Designing a Nanobody Against a YciI Family Protein

The target is a YciI family protein from Niveibacterium: MFLILLDYVAPAAEIDRHVEAHRRHLAEQYAAGRLLLSGPQVPREGGVIIACVRAREEVEAVMLRDPFVVADVVRYRVIEFVARASHPALGSFIEAPTV

The starting nanobody, numbered sequentially along its chain, is: QVQLQESGGGLVQPGGSLRLSCAASGFTFSDYTDSWVRQAPGEGREWVSDIKGSTGSTFYADSVKGRFTIARDNVKNTLYLLMDSLKSDDTAVYYCARLTFRRRGSVSYATIHWGQGTQVTVSS

Predicted complex (target, then binder):
Amino acid sequence: MFLILLDYVAPAAEIDRHVEAHRRHLAEQYAAGRLLLSGPQVPREGGVIIACVRAREEVEAVMLRDPFVVADVVRYRVIEFVARASHPALGSFIEAPTV
Amino acid sequence: QVQLQESGGGLVQPGGSLRLSCAASGFTFSDYTDSWVRQAPGEGREWVSDIKGSTGSTFYADSVKGRFTIARDNVKNTLYLLMDSLKSDDTAVYYCARLTFRRRGSVSYATIHWGQGTQVTVSS
């Protein structure tokens, strides 16, 4: 699984110009089964995305298609982690489909 | 000194075809995820297609599926976009992009490298 941290590198007004497109992008990634959870940081200095994919290449698709990335208003940091435990309701979303 | 340079744009009639190229230089690896992104006049940038360097897997936006083909020649370090059945709403500046990572401990920092863009105009 992957923790994706978006760091804003542009003023809030510039970020806000792309928020609707970014939300549409995330909706597409949820529909593709790539994302588990996402939201803005508190305080609002960026975003957090939890991807339930096996391969870093799937994270690259989330990043390359993100309107924030296309507009150069964010930077991405990526941490791979092992889902050793989860809330029981999330089990079907975080289990690998292969061995 | 890393560089991406697009070429092959131009004026074409509806129903026509073009092949865009993106030459990559200065990169030390050939296993990258590469993409095409376009920007129509007065619009935001739109993702078009990407290709996984490790698997060769290709993905397309719904607006171009069945008409566009992404390909990569790893020997020449060149990305291609073959565009068929072009429509007027395909008119845009087309950019290639390459995703790279720099690892520092458990954190990978992503960088997108952009080309300068090439104009595609579909007009009668």

All structures and binding outcomes here are computer predictions, not measurements.

The first mutant is S35G+A110N. In CDR1, S35 grazes target L64, while A110 in CDR3 forms a backbone hydrogen bond with target Y76. The pair is predicted to destabilize the complex severely. No reliable binding pose emerges, so contacts cannot show which mutation is responsible. The starting nanobody remains the parent.

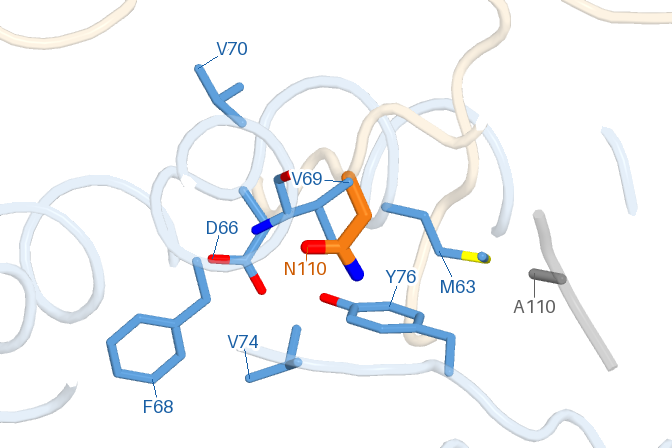
A110N overlaid on the parent's pose near target M63, V69 and Y76, with the old side chain gray, the new one orange and target residues blue. Here and below, any dashes link polar atoms that lie close in one sampled model; a bond that most other predictions lack is treated as absent in the text.

In K52R+S108W, the original CDR2 lysine lies against target E57 and hydrogen-bonds to its backbone, and S108 in CDR3 pairs backbones with target V78. This mutant is predicted to boost binding and becomes the parent. R52 still touches E57, without the hydrogen bond, while W108 keeps the backbone pairing and also rests on V78. The added nonpolar contact may explain the gain, though neither mutation is tested alone.

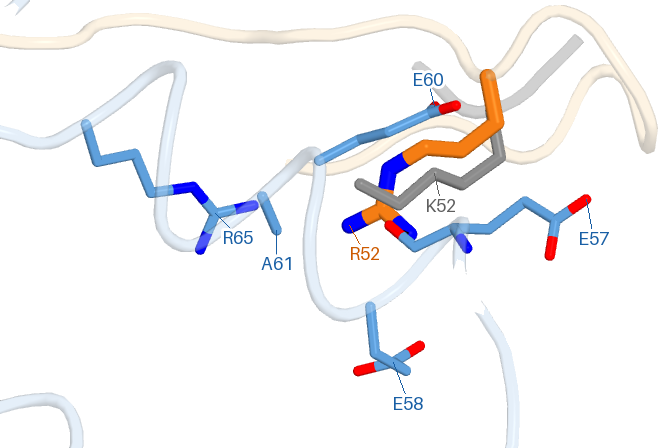
K52R beside target E57, E60 and R65.

F101K+I112E changes two CDR3 residues: F101 lies against target R56, E60 and M63, and I112 against target L64 and V69. Predicted binding is greatly diminished, and the parent is kept. The mutant has no dependable pose, plausibly because charged groups are costly to bury against partly hydrophobic patches.

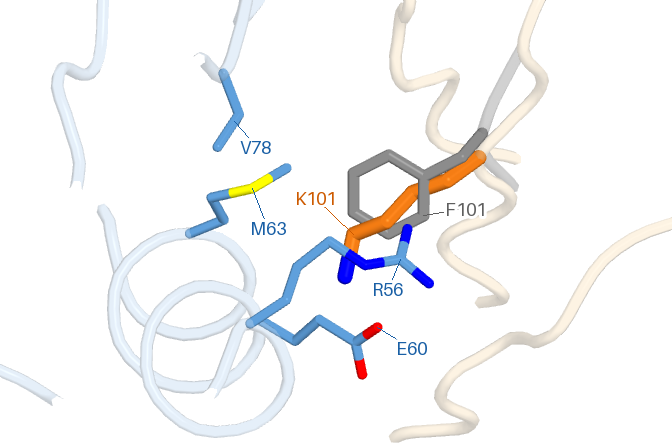
F101K overlaid on the parent's pose near target R56, E60 and M63.

R52N+F59L alters CDR2, where R52 touches target E57 and F59 brushes target R65. The mutations are predicted to destabilize the complex and are dropped. N52 hydrogen-bonds to target E60, L59 makes only faint contact, and binder D31 gains a salt bridge to target R56. However, binder D50 loses its salt bridge to R65, which may outweigh the gains.

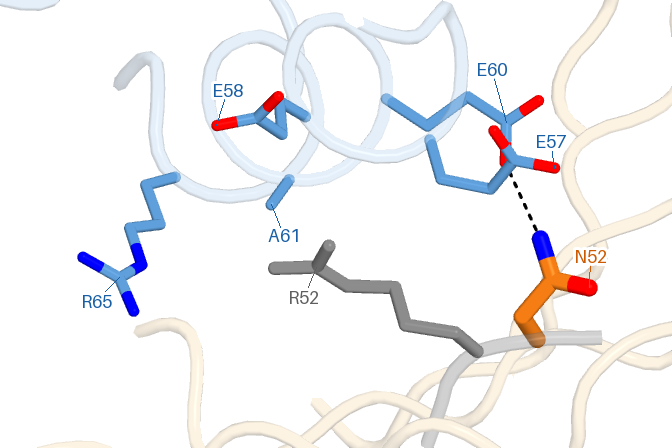
R52N beside target E57, E60 and R65.

F101M+W108L replaces the ring lying on target R56, E60 and M63 and the ring lying on target V78. Predicted binding is essentially unchanged, so the parent stays. M101 reaches the same residues, and L108 retains the V78 contacts while also touching R56. Sizable aliphatic side chains can apparently stand in for aromatic ones here.

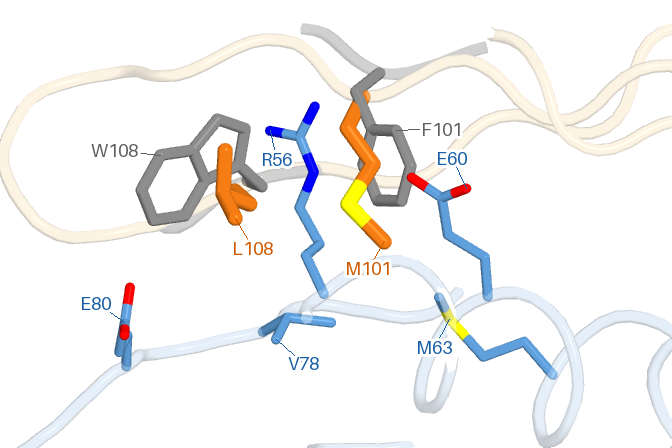
F101M+W108L among target R56, E60, M63 and V78.

Next comes F59Y+A110Y. F59 skims target R65, and A110 touches target M63 and Y76 besides making its backbone bond. The pair is predicted to stabilize the complex and is carried forward. Y59 still only skims R65, but Y110 hydrogen-bonds to target R56 and E60 and lies against them, M63 and V78, while binder F101 gives up its close contact with R56 and E60. Tyrosine, a ring with a polar tip, seems suited to this mixed surface, although F59Y may contribute.

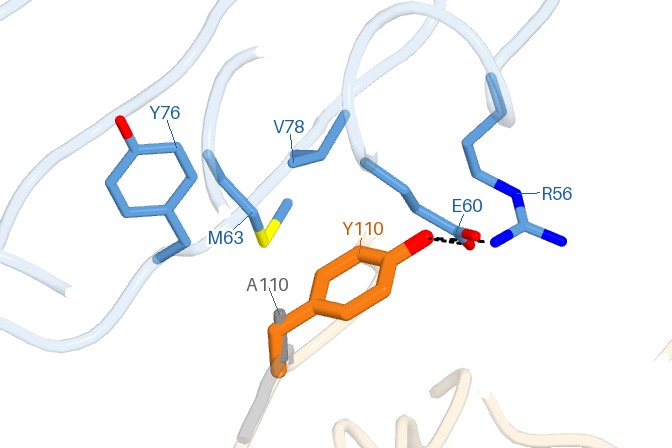
A110Y among target R56, E60, M63, Y76 and V78.

L99H+R102E falls in CDR3, where L99 contacts target E60, M63 and L64 and R102 has no lasting partner. A boost in binding is predicted, making this the new parent. H99 touches only L64, and E102 also lacks a partner. Elsewhere, binder V37 and Y59 settle against target V70 and R65, respectively, and binder R52 bonds to the backbone of target E57. Binder W108 and Y110 lose their respective packing against target V78 and M63. A small resettling of the interface may help, but the contacts give no clear explanation.

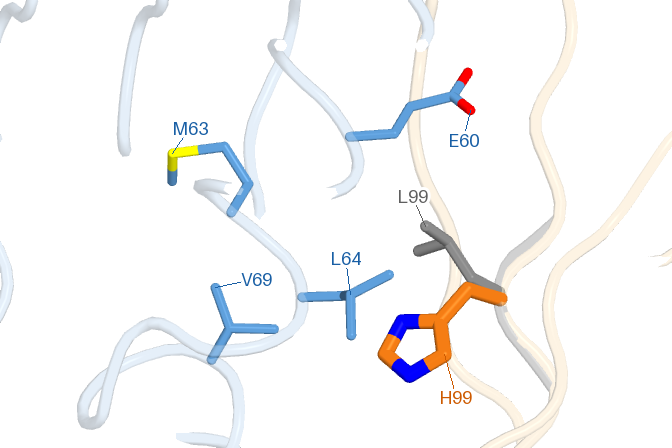
L99H near target E60, M63, L64 and V69.

In S106E+Y110G, the CDR3 serine being replaced grazes target V78 and I79, and the tyrosine bridges target R56 and E60. The mutant is predicted to diminish binding sharply and is discarded. E106 finds no steady partner, and G110 keeps only the backbone bond to target Y76, with binder F101 taking over the vacated surface. Glycine may make the loop too flexible, or the new charge may be unfavorable.

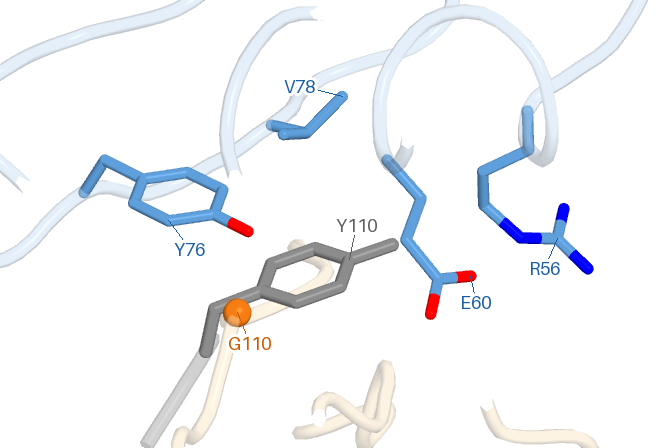
Y110G near target R56, E60, Y76 and V78.

F101Q+Y110L changes two neighbors of target R56 and E60, which F101 now touches lightly and Y110 holds by hydrogen bonds. Strong destabilization is predicted, and the parent stands. Q101 takes over those hydrogen bonds and L110 contacts target Y76, but binder R52 and W114 lose their bonds to target E57 and D72. Polar contacts alone apparently cannot make up for removing both rings.

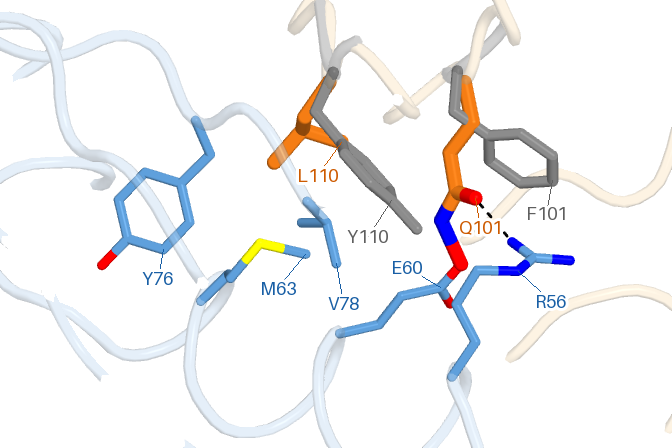
F101Q+Y110L among target R56, E60, Y76 and V78.

D50R+F101Y involves CDR2 residue D50, which rests on target L64 and forms a salt bridge with target R65, and F101, at the fringe of target R56 and E60. It is predicted to destabilize the complex greatly and is not retained. Y101 leans on R56, but R50 merely brushes target E57 and A61, the pose shifts, and other contacts with target L64 and V70 disappear. Repulsion between R50 and R65 is a likely contributor.

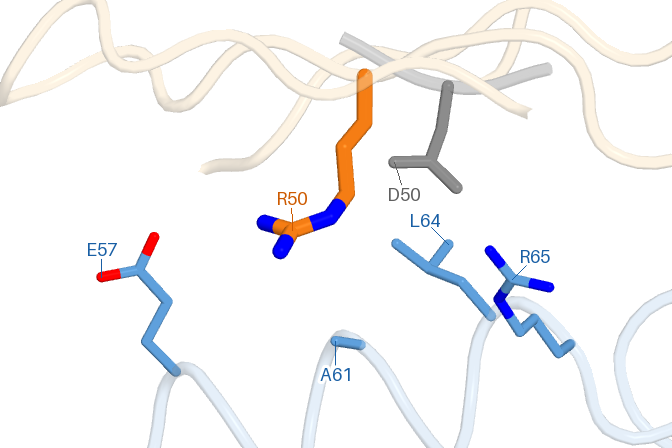
D50R near target E57, A61, L64 and R65.

Y110A+I112T replaces the tyrosine bonded to target R56 and E60 and the isoleucine resting on target V69. Predicted stability stays about level, and the parent is unchanged. A110 preserves the backbone bond to target Y76, while T112 hardly reaches V69. Binder F101 moves against E60 and Y76, and binder T33 hydrogen-bonds to E60. These neighbors may compensate, so the tyrosine is not indispensable.

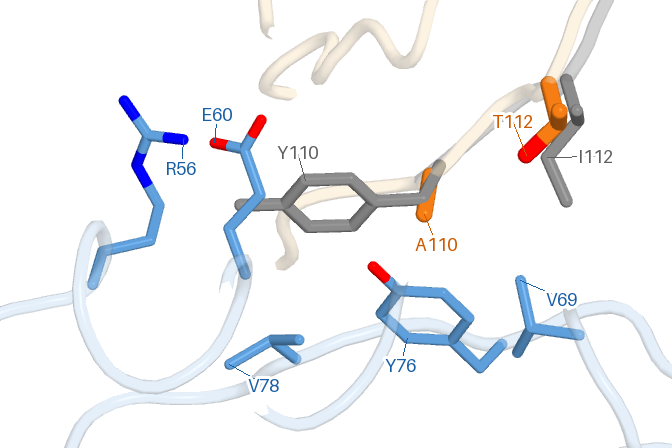
Y110A+I112T among target R56, E60, V69 and Y76.

D50L+Y110W exchanges the salt-bridge partner of target R65 and the hydrogen-bond partner of target R56 and E60. Binding is predicted to diminish steeply, so neither mutation is kept. With no trustworthy pose, the cause is uncertain: leucine cannot pair with the arginine's charge, and tryptophan may be too bulky.

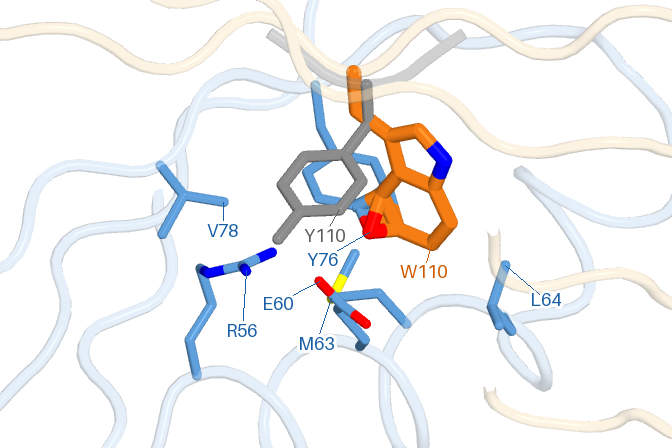
Y110W overlaid on the parent's pose near target R56, E60, M63 and Y76.

F101W+S106R enlarges two residues in light contact, F101 with target R56 and E60, and S106 with target V78 and I79. The complex is predicted to be much less stable, and the parent remains. R106 only grazes I79. W101 spreads over target R56, E60, M63 and V78 and bonds to E60, while binder Y110 loses its hydrogen bonds to R56 and E60. The two large rings probably compete for one site.

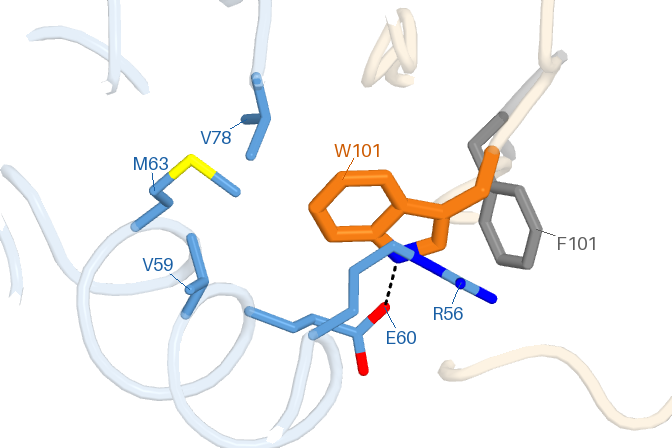
F101W among target R56, E60, M63 and V78.

F101L+Y110A again replaces both rings beside target R56 and E60. This mutant is predicted to diminish binding and is set aside. L101 lies against R56 and E60, and A110 holds target Y76. Since Y110A is tolerated alongside I112T, the likely difference is that leucine covers the vacated surface less well than F101 does.

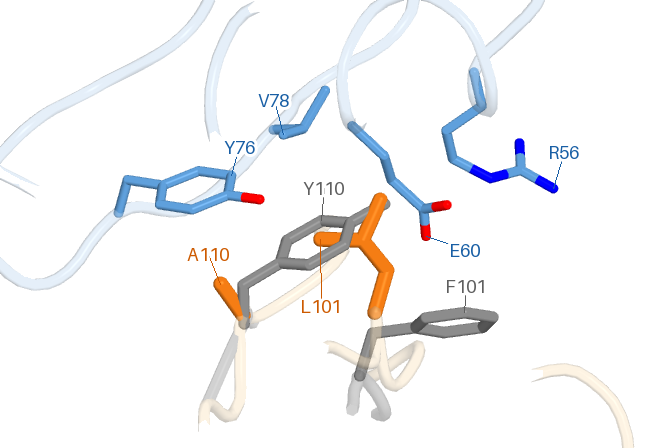
F101L+Y110A near target R56, E60, Y76 and V78.

S106Y+Y110S swaps the serine skimming target V78 and I79 with the tyrosine spanning target R56, E60, Y76 and V78. The exchange is predicted to destabilize the complex and is not adopted. Y106 rests on I79, and S110 adds a hydrogen bond to the Y76 backbone. These gains seem insufficient to replace the ring at 110, even with binder F101 filling in.

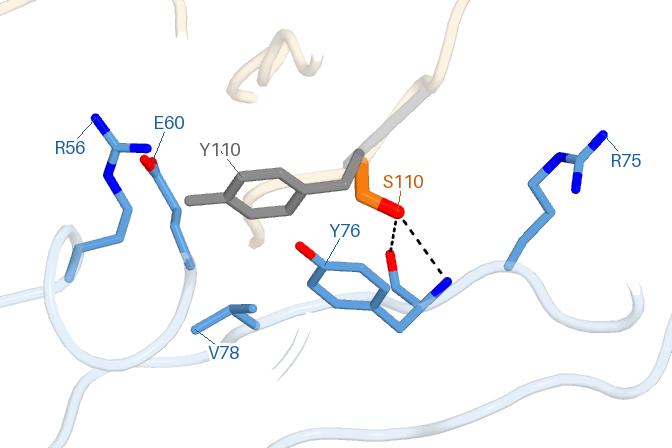
Y110S near target R56, E60, Y76 and V78.

D50R+Y59L changes two partners of target R65, one a salt bridge and the other an aromatic contact. It is predicted to diminish binding drastically and is rejected. R50 touches target L64 but has no salt bridge, and L59 loses steady contact. As with the other mutants at position 50, giving up the acid opposite R65 is a probable cause.

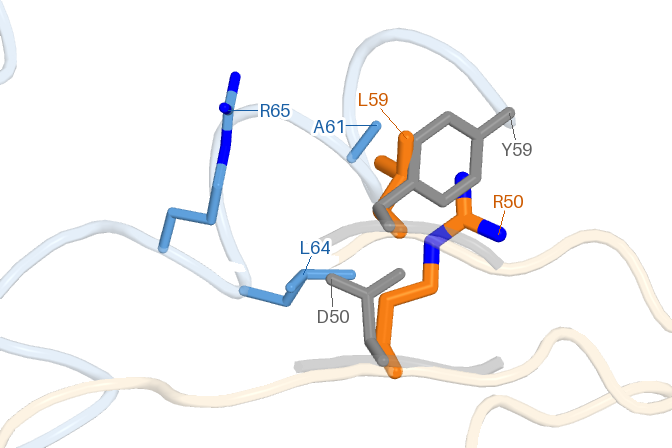
D50R+Y59L beside target A61, L64 and R65.

The best design, K52R+F59Y+L99H+R102E+S108W+A110Y, is predicted to bind far better than the starting nanobody: QVQLQESGGGLVQPGGSLRLSCAASGFTFSDYTDSWVRQAPGEGREWVSDIRGSTGSTYYADSVKGRFTIARDNVKNTLYLLMDSLKSDDTAVYYCARHTFERRGSVWYYTIHWGQGTQVTVSS

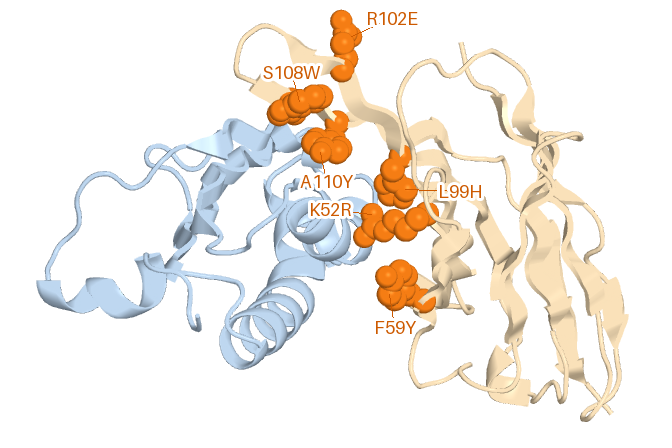
The final complex, with the target pale blue, the binder pale orange and the mutated side chains as orange spheres.

Against this target, the predictions favor a CDR3 that pairs with the target's strand, using the backbones of binder positions 108 and 110 to hold target V78 and Y76. Binder V107 and Y109 lie along target R77. A large hydrophobic residue suits position 108. The surface around target R56 and E60 appears best served by tyrosine at 110 with phenylalanine at 101, although alanine at 110 can be tolerated when F101 remains.

Along the target's helical face, the favored binder has aspartate at 50 and an aromatic residue at 59 for target R65, and arginine at 52 for target E57 and E60. Binder T33 and H99 cover target L64, binder I112 meets target V69, and framework V37, R45 and W114 surround target V70. Because the mutations come in pairs, these individual preferences are inferences. The predictions argue against removing the acid at 50, placing charges at 101 and 112 together, crowding Y110 with tryptophan at 101, putting glycine at 110, or giving up the rings at both 101 and 110 in the final design.